# Substitutions in a nanobody against a HigA antidote protein

The target is a bacterial addiction module antidote protein of the HigA family.

Target sequence: MDTTVAEPTTVSEMLSEEFLKPLNITQAELALVMGVSRKVIGQIVNNSRRLSVAEASQLAVLFQTDEDFWINLQASHDRWESRNIIATHHFKPIQALLGAAG

Starting nanobody, numbered sequentially along the chain: QVQLQESGGGLVQPGGSLRLSCSASGSISGINAIGWYRQALGKQRELVANIVLADLKIYIDSVKGRFTISRDNAKNMVYLQMNSLKPEDTAVYFCNAKKLRSRRSGSIEDYWGQGTQVTVSS

Predicted complex (target, then binder):
Amino acid sequence: MDTTVAEPTTVSEMLSEEFLKPLNITQAELALVMGVSRKVIGQIVNNSRRLSVAEASQLAVLFQTDEDFWINLQASHDRWESRNIIATHHFKPIQALLGAAG
Amino acid sequence: QVQLQESGGGLVQPGGSLRLSCSASGSISGINAIGWYRQALGKQRELVANIVLADLKIYIDSVKGRFTISRDNAKNMVYLQMNSLKPEDTAVYFCNAKKLRSRRSGSIEDYWGQGTQVTVSS
Repeated sequence: MDTTVAEPTTVSEMLSEEFLKPLNITQAELALVMGVSRKVIGQIVNNSRRLSVAEASQLAVLFQTDEDFWINLQASHDRWESRNIIATHHFKPIQALLGAAG
Repeated sequence: QVQLQESGGGLVQPGGSLRLSCSASGSISGINAIGWYRQALGKQRELVANIVLADLKIYIDSVKGRFTISRDNAKNMVYLQMNSLKPEDTAVYFCNAKKLRSRRSGSIEDYWGQGTQVTVSS
């Protein structure tokens, strides 16, 4: 039985909806504090840029989360994507590819 | 778990000044924002000024240049210096802290003081 669950929260959703909005922080203000361009913050919030390890670590310090909170959030979404890719593609284990030839 | 106590409200003439104080106690580690909201009679509570991300000060446009937020970390106090007060500043002023429920959580929770009345009467 396929038990695929709903898409987990993205870094974009978590950052914008659960941190920036409740804290009344604009993307421009976050960019200033992080020492990055507004474009970088915009791309993160628009889900068009992955967090680097440095950026994830910086967010954890800034928002006082566990040091690996943002890394794990991104990885959790990656695992969900991986499960969907595997479920919808016909990738074969290497042994199954080699068995007919030899 | 965070306790907030305001003081410093009162009656003042237009153009006057007041300084609000907020004492924070309890489980104060992990506070992401601390500052001031206000609620005028018959209106919704609105942000006035916040300190976020340790040191970033945020003000609404209507108070910029007139109000100054500051913090004394040694005493766990936050202050709002209100200058050039106008009748439209009349409201109950609330101290607010926003804190992660846990370091593993993306859930920000609000803690509120009881409020202190500021009345600017012409």

All structures and binding effects here are computed predictions, not measurements.

## 1. I28→T

Is predicted binding impaired by I28→T in the binder's CDR1?

Result: Not at all; it is enhanced. Neither isoleucine nor threonine makes a lasting contact with the target, so the contacts do not explain the gain. This mutant becomes the incumbent, the best design so far and the base for further substitutions.

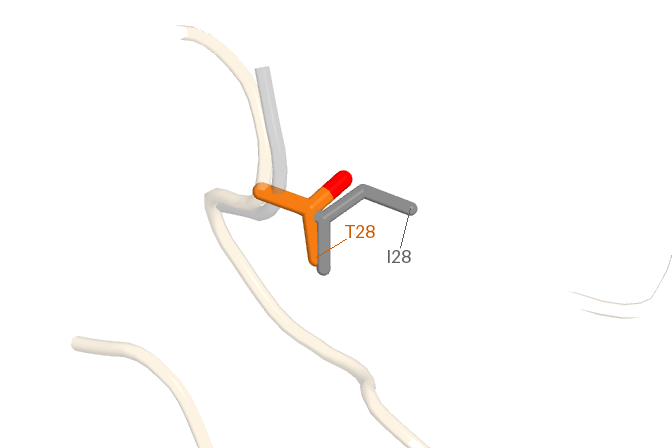
I28→T, with the old side chain gray and the new one orange; target residues, blue in close-ups, are too distant to appear here. These views use one predicted model apiece and draw its polar contacts as dashes; the text counts only contacts that most of the models share.

## 2. L53→N

What does L53→N in CDR2 do to the interaction with the target?

Result: It greatly loosens the modelled interaction. Leucine rests against target I25, V33, L62 and F63, whereas asparagine hydrogen-bonds to target Q64 and the L62 backbone. Binder N32 and L56 also lose their packing. New hydrogen bonds, here and elsewhere, apparently cannot repay the loss of hydrophobic burial, and L53 stays.

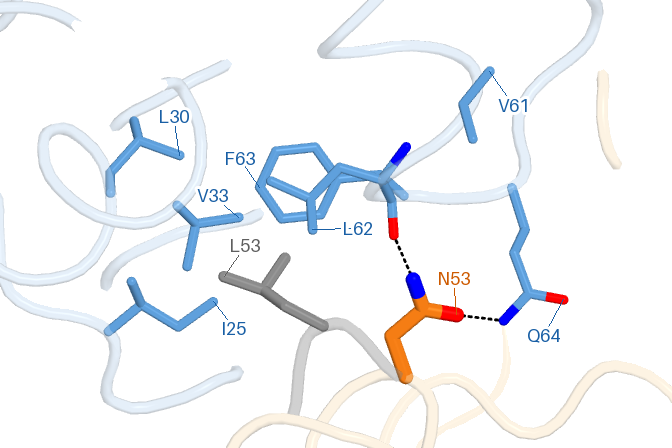
L53→N among target I25, L30, V33, L62, F63 and Q64.

## 3. L100→N + S105→L

Is this binder improved by L100→N + S105→L, both in CDR3?

Result: It appears not; predicted binding worsens sharply. Binder L100 lies against target F19 and T65, which asparagine only grazes. Position 105 trades a faint contact with target F69 for faint ones with M14 and E18. Losing a nonpolar partner for the F19 ring is the likelier cause, though the pair does not isolate it.

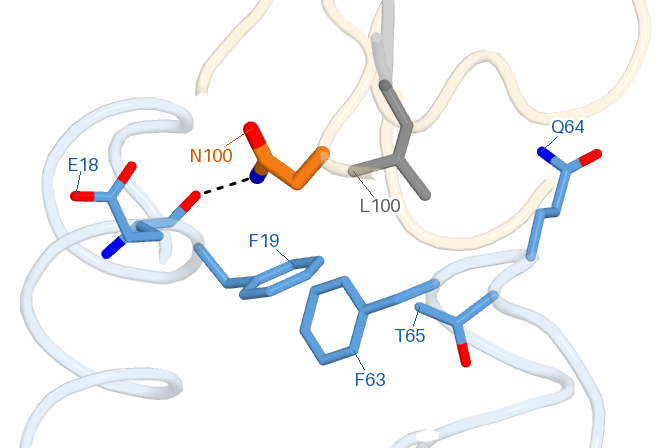
L100→N beside target F19, F63 and T65.

## 4. A33→L

Would the CDR1 mutant A33→L outcompete the incumbent for the target?

Result: No, it is predicted to lose badly. Alanine just brushes target L23, and with leucine no reliable bound structure emerges. The larger side chain probably lacks room, either at the interface or within the nanobody.

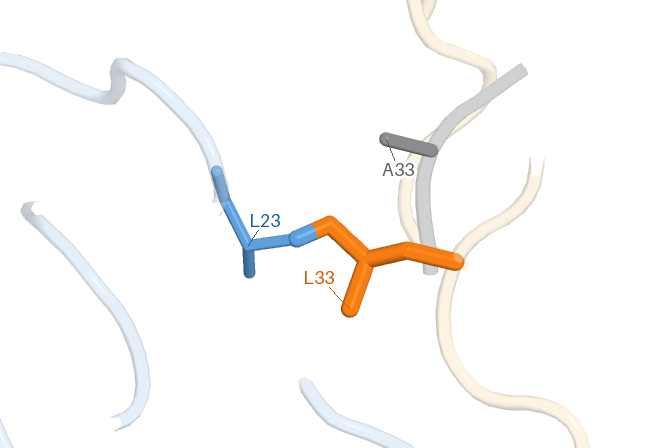
A33→L next to target L23.

## 5. N32→L + G106→P

How is binding affected by N32→L in CDR1 plus G106→P in CDR3?

Result: Hardly at all, by prediction. Binder L32 keeps the packing with target L23 and F63 and adds Q64, but cannot make asparagine's hydrogen bond to the F63 backbone. Proline settles against target F19 and F69, which glycine only skims. Gains and losses may cancel, and neither substitution is kept.

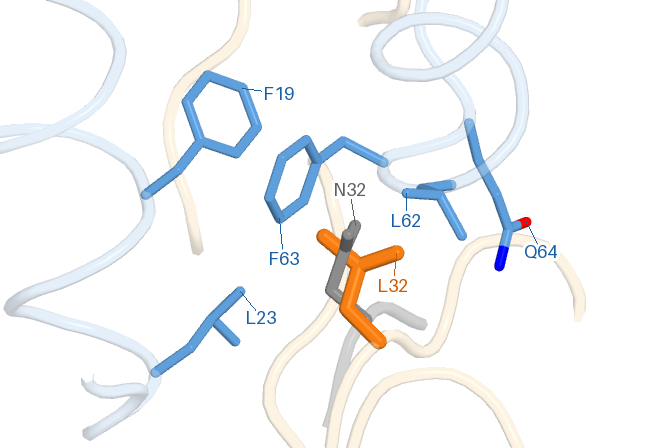
N32→L near target L23, F63 and Q64.

## 6. G30→L + R103→D

Is binding impaired by G30→L in CDR1 plus R103→D in CDR3?

Result: Yes, predicted binding is severely impaired. In the incumbent, G30 hydrogen-bonds through its backbone to target Q64, and R103 forms a salt bridge with target D66. The mutant cannot be placed on the target with confidence. Repulsion between the new aspartate and D66 is a plausible cause, but this mutant alone cannot apportion blame.

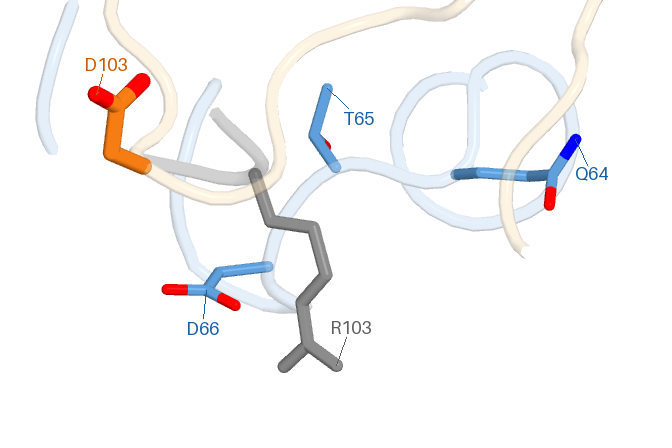
R103→D overlaid on the incumbent's pose, with target Q64, T65 and D66.

## 7. A33→L + L100→V

What does A33→L + L100→V, spanning CDR1 and CDR3, do to the interaction?

Result: It is predicted to loosen it drastically, leaving no dependable model of the complex. Valine may be too short to reach target F19 and T65 as leucine does. However, A33→L is similarly damaging by itself in mutant 4, so little can be concluded about valine.

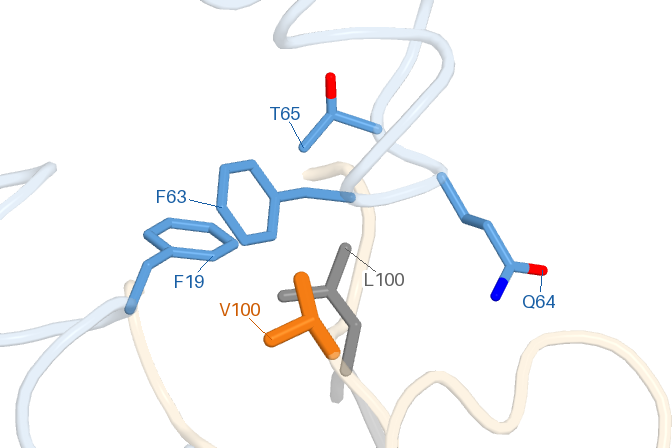
L100→V superimposed on the incumbent's pose, near target F19 and T65.

## 8. N32→Y + R103→K

Is this binder improved by N32→Y + R103→K?

Result: It appears not; computed binding is far worse, and the bound arrangement is uncertain. Tyrosine may crowd the site where binder N32 meets target L23 and F63. Lysine keeps a positive charge for target D66 but lacks arginine's broad guanidinium group, which pairs well with a carboxylate. Either substitution could be responsible.

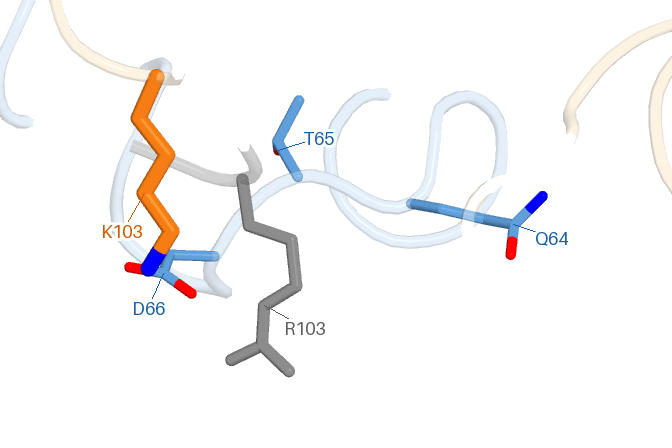
R103→K placed on the incumbent's pose, beside target Q64, T65 and D66.

## 9. K98→L + R103→G

Would the CDR3 mutant K98→L + R103→G outcompete the incumbent?

Result: No, it is expected to lose by a wide margin, and no convincing complex is found. In the incumbent, K98 leans on target L23, while R103 lies along target T65 and D66. The pair removes two positive charges facing an acidic surface, and glycine may also make the loop too flexible.

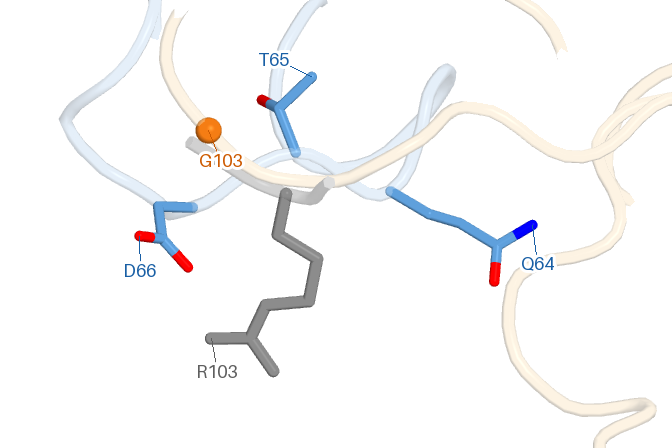
R103→G overlaid on the incumbent's pose, with target Q64, T65 and D66.

## 10. L56→Y + L100→P

How is binding affected by L56→Y in CDR2 plus L100→P in CDR3?

Result: Very negatively, the prediction suggests, with no trustworthy placement on the target. Binder L56 normally sits against target E29, and L100 against target F19 and T65. Tyrosine adds bulk, while proline restricts the backbone and removes an amide hydrogen. Either might upset the fit.

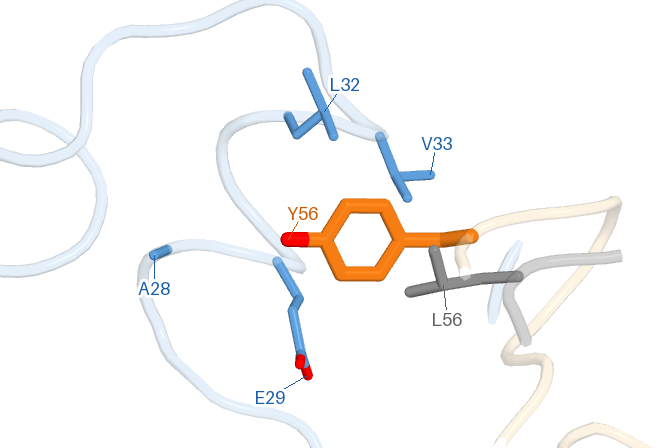
L56→Y near target A28, E29, L32 and V33.

## 11. R103→K + I108→T

Is binding impaired by R103→K + I108→T in CDR3?

Result: Yes, predicted binding is impaired. Lysine preserves the packing with target T65 and D66 and the backbone hydrogen bond to D66, but loses the salt bridge. Binder I108 covers target F19, P22 and L23, whereas the smaller, polar threonine merely brushes E18 and P22. Both losses may matter. Since K103 permits a defined complex here, N32→Y becomes the stronger suspect in mutant 8.

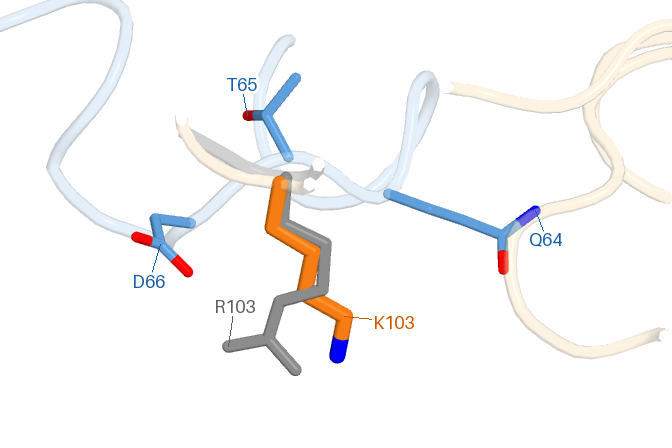
R103→K beside target Q64, T65 and D66.

## 12. G30→L

What does G30→L alone do to the interaction with the target?

Result: It tightens the predicted interaction, and the new incumbent carries I28→T + G30→L. Leucine itself only grazes target Q64, giving up glycine's backbone hydrogen bond. Elsewhere, binder N32 gains a hydrogen bond to Q64 and binder L56 reaches target V33, although the R103 salt bridge is lost. The benefit may therefore come indirectly, from how the loops settle. This also points to R103→D as the problem in mutant 6.

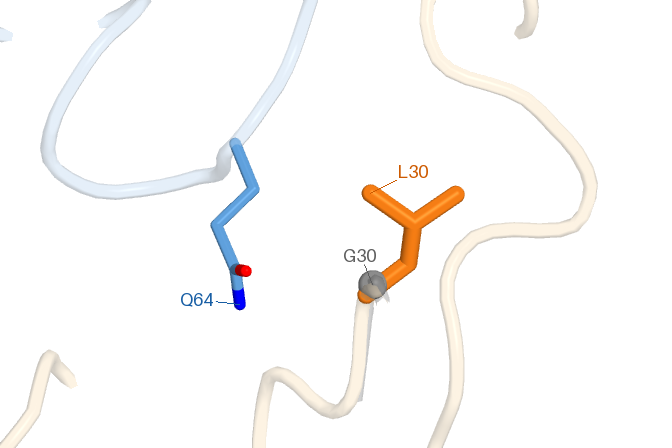
G30→L next to target Q64.

## 13. A54→L + R104→W

Is this binder improved by A54→L in CDR2 plus R104→W in CDR3?

Result: It appears so; predicted binding strengthens, and both substitutions join the incumbent. Alanine has no steady partner, while the longer leucine reaches target L62 and Q64. Tryptophan lies against target D66, which R104 scarcely contacts. Binder R103 regains its salt bridge, though hydrogen bonds to target Q64 and the contact of binder I108 with target F19 are lost. Added buried surface plausibly outweighs these losses, but neither substitution can be credited alone.

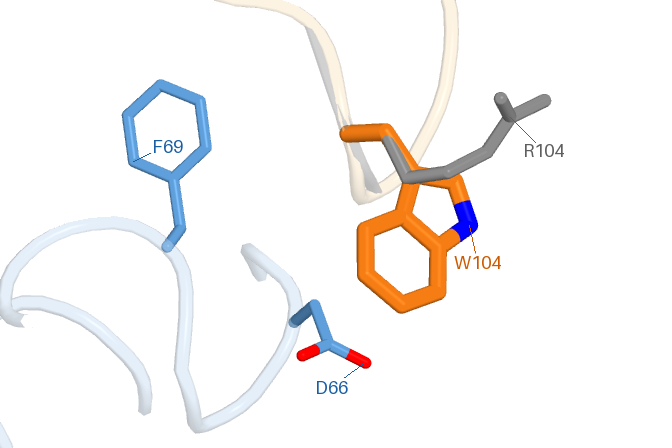
R104→W near target D66 and F69.

## 14. L30→V

Would the L30→V mutant outcompete the incumbent for the target?

Result: No, it is predicted to fall far behind. Valine sits more closely against target Q64 than leucine does, but binder N32 loses its packing with target F63, and binder L54 with target L62. Unlike glycine and leucine, valine branches next to the backbone, which may shift CDR1 and its neighbours.

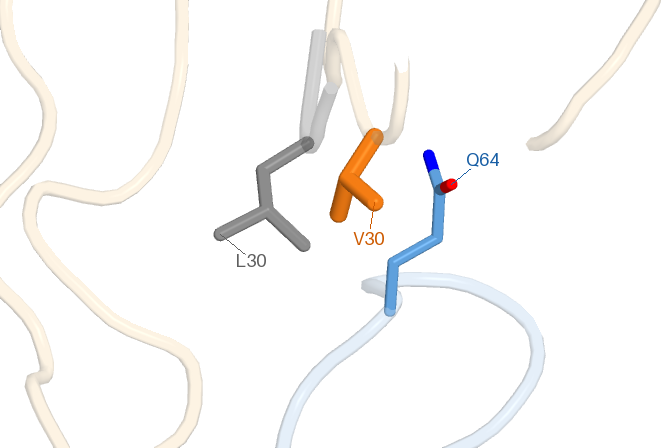
L30→V next to target Q64.

## 15. L54→M + I108→R

How is binding affected by L54→M + I108→R?

Result: Negatively, in the model. Methionine fails to hold leucine's contacts with target L62 and Q64. Arginine keeps target L23 and hydrogen-bonds to the E18 backbone, but gives up P22. The hydrogen bond from binder framework Y37 to target N24 also disappears. Branched hydrophobic side chains seem to suit these sites better, although the two effects are not separated.

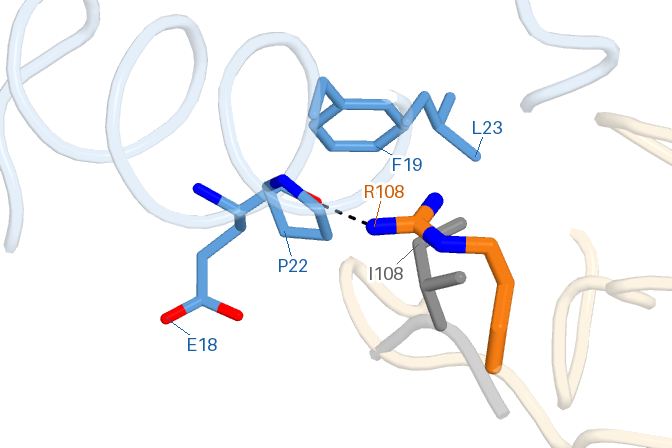
I108→R among target E18, F19, P22 and L23.

## 16. G106→Y

Is binding impaired by G106→Y in CDR3?

Result: Yes, computed binding is heavily impaired. Tyrosine presses against target M14, E18 and F19, where glycine makes only passing contact, yet binder I108 loses target P22 and L23. The ring probably displaces a more valuable part of the loop. Proline is tolerated in mutant 5, so bulk is a likelier problem than the loss of glycine itself.

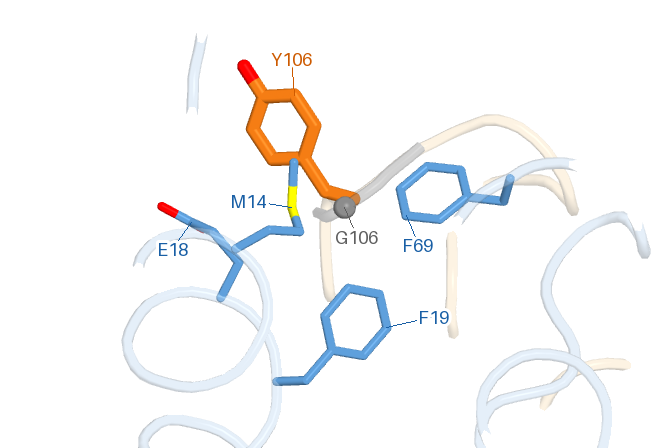
G106→Y near target M14, E18, F19 and F69.

## 17. L100→F + G106→I

What does L100→F + G106→I do to the interaction?

Result: It loosens the predicted interaction severely, and no binding geometry can be assigned with confidence. Both binder positions adjoin target F19 in the incumbent, L100 snugly and G106 lightly. Enlarging both may overfill that space, even though the new side chains are hydrophobic.

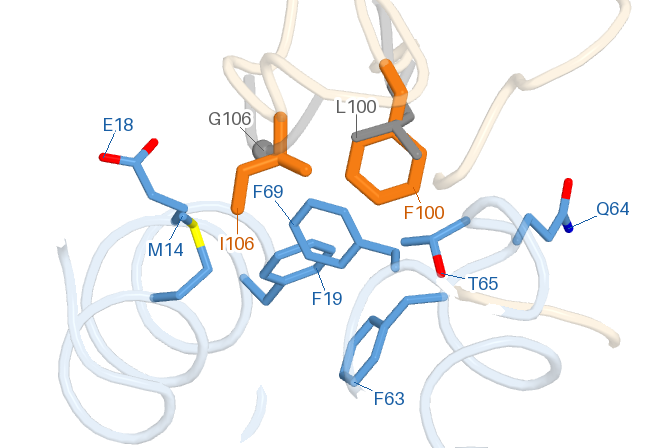
L100→F + G106→I around target M14, E18, F19, T65 and F69.

## 18. R103→Y

Is this binder improved by R103→Y?

Result: It appears not; modelled binding becomes much weaker. Tyrosine retains the backbone hydrogen bond and packing with target D66, but loses the salt bridge and the contact with target T65. Binder L54 also slips off target L62. Backbone pairing seems insufficient without arginine's charge and shape.

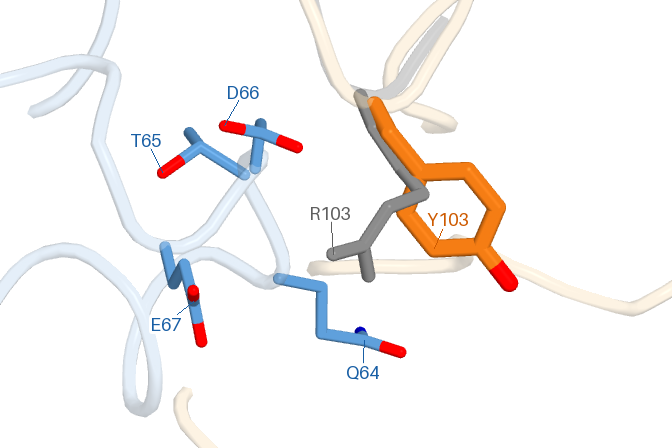
R103→Y beside target Q64, T65, D66 and E67.

## 19. R103→G

Would the R103→G mutant outcompete the incumbent for the target?

Result: No, it is expected to lose decisively, and no credible bound structure remains. Glycine removes the side chain that engages target T65 and D66, and its flexibility may undermine the backbone pairing too. This substitution could account for the result of mutant 9, leaving the effect of K98→L unknown.

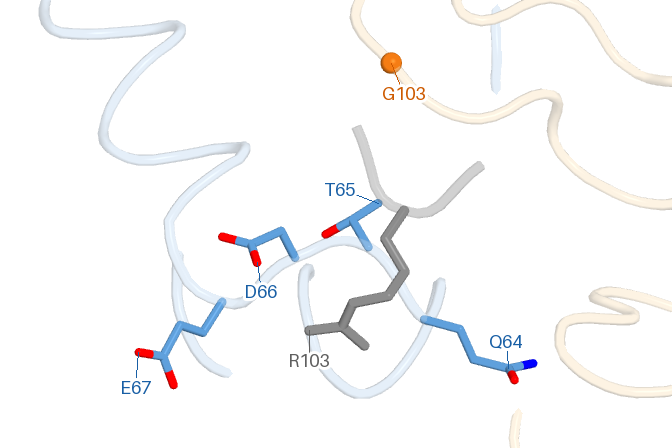
R103→G superimposed on the incumbent's pose, with target Q64, T65, D66 and E67.

## The final design

The best design overall is mutant 13, carrying I28→T + G30→L + A54→L + R104→W. It is predicted to bind far better than the starting nanobody, and its interface is modelled with confidence.

Final sequence: QVQLQESGGGLVQPGGSLRLSCSASGSTSLINAIGWYRQALGKQRELVANIVLLDLKIYIDSVKGRFTISRDNAKNMVYLQMNSLKPEDTAVYFCNAKKLRSRWSGSIEDYWGQGTQVTVSS

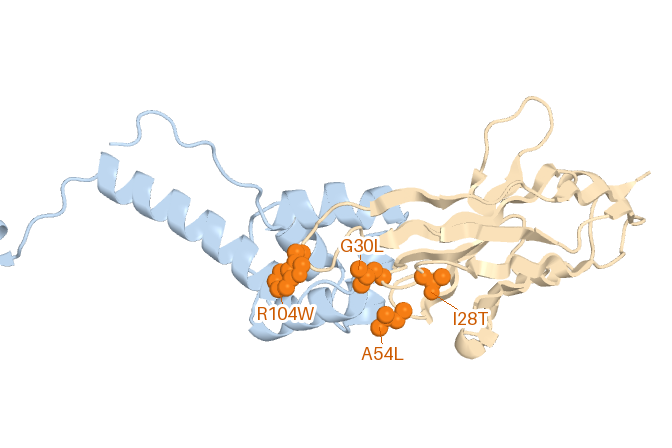
The final complex, with the target pale blue, the binder pale orange and side chains that differ from the start as orange spheres.

## What this target wants from a binder

The predictions favor aliphatic side chains on the target's hydrophobic surface. Binder L53 covers target I25, L30, V33, L62 and F63, flanked by binder V52, L54 and L56. In CDR3, L100 meets target F19 and T65, and I108 meets target P22 and L23.

Among polar contacts, they favor arginine at binder position 103, which engages target D66 through both a backbone hydrogen bond and a salt bridge. Every mutant that replaces it fares worse. Binder I31, N32 and Y37 add hydrogen bonds to target Q64, F63 and N24, respectively. Binder T28 and L30 each help with little or no direct contact, while L54 and W104 help as a pair.

The predictions disfavor asparagine at binder position 53, valine at 30, leucine at 33 and tyrosine at 106. Polar replacements at 100 and 108 also look unfavorable, although that evidence comes only from paired substitutions. An added contact seems to be of little use when it costs the packing of binder L53 or pulls I108 off the target.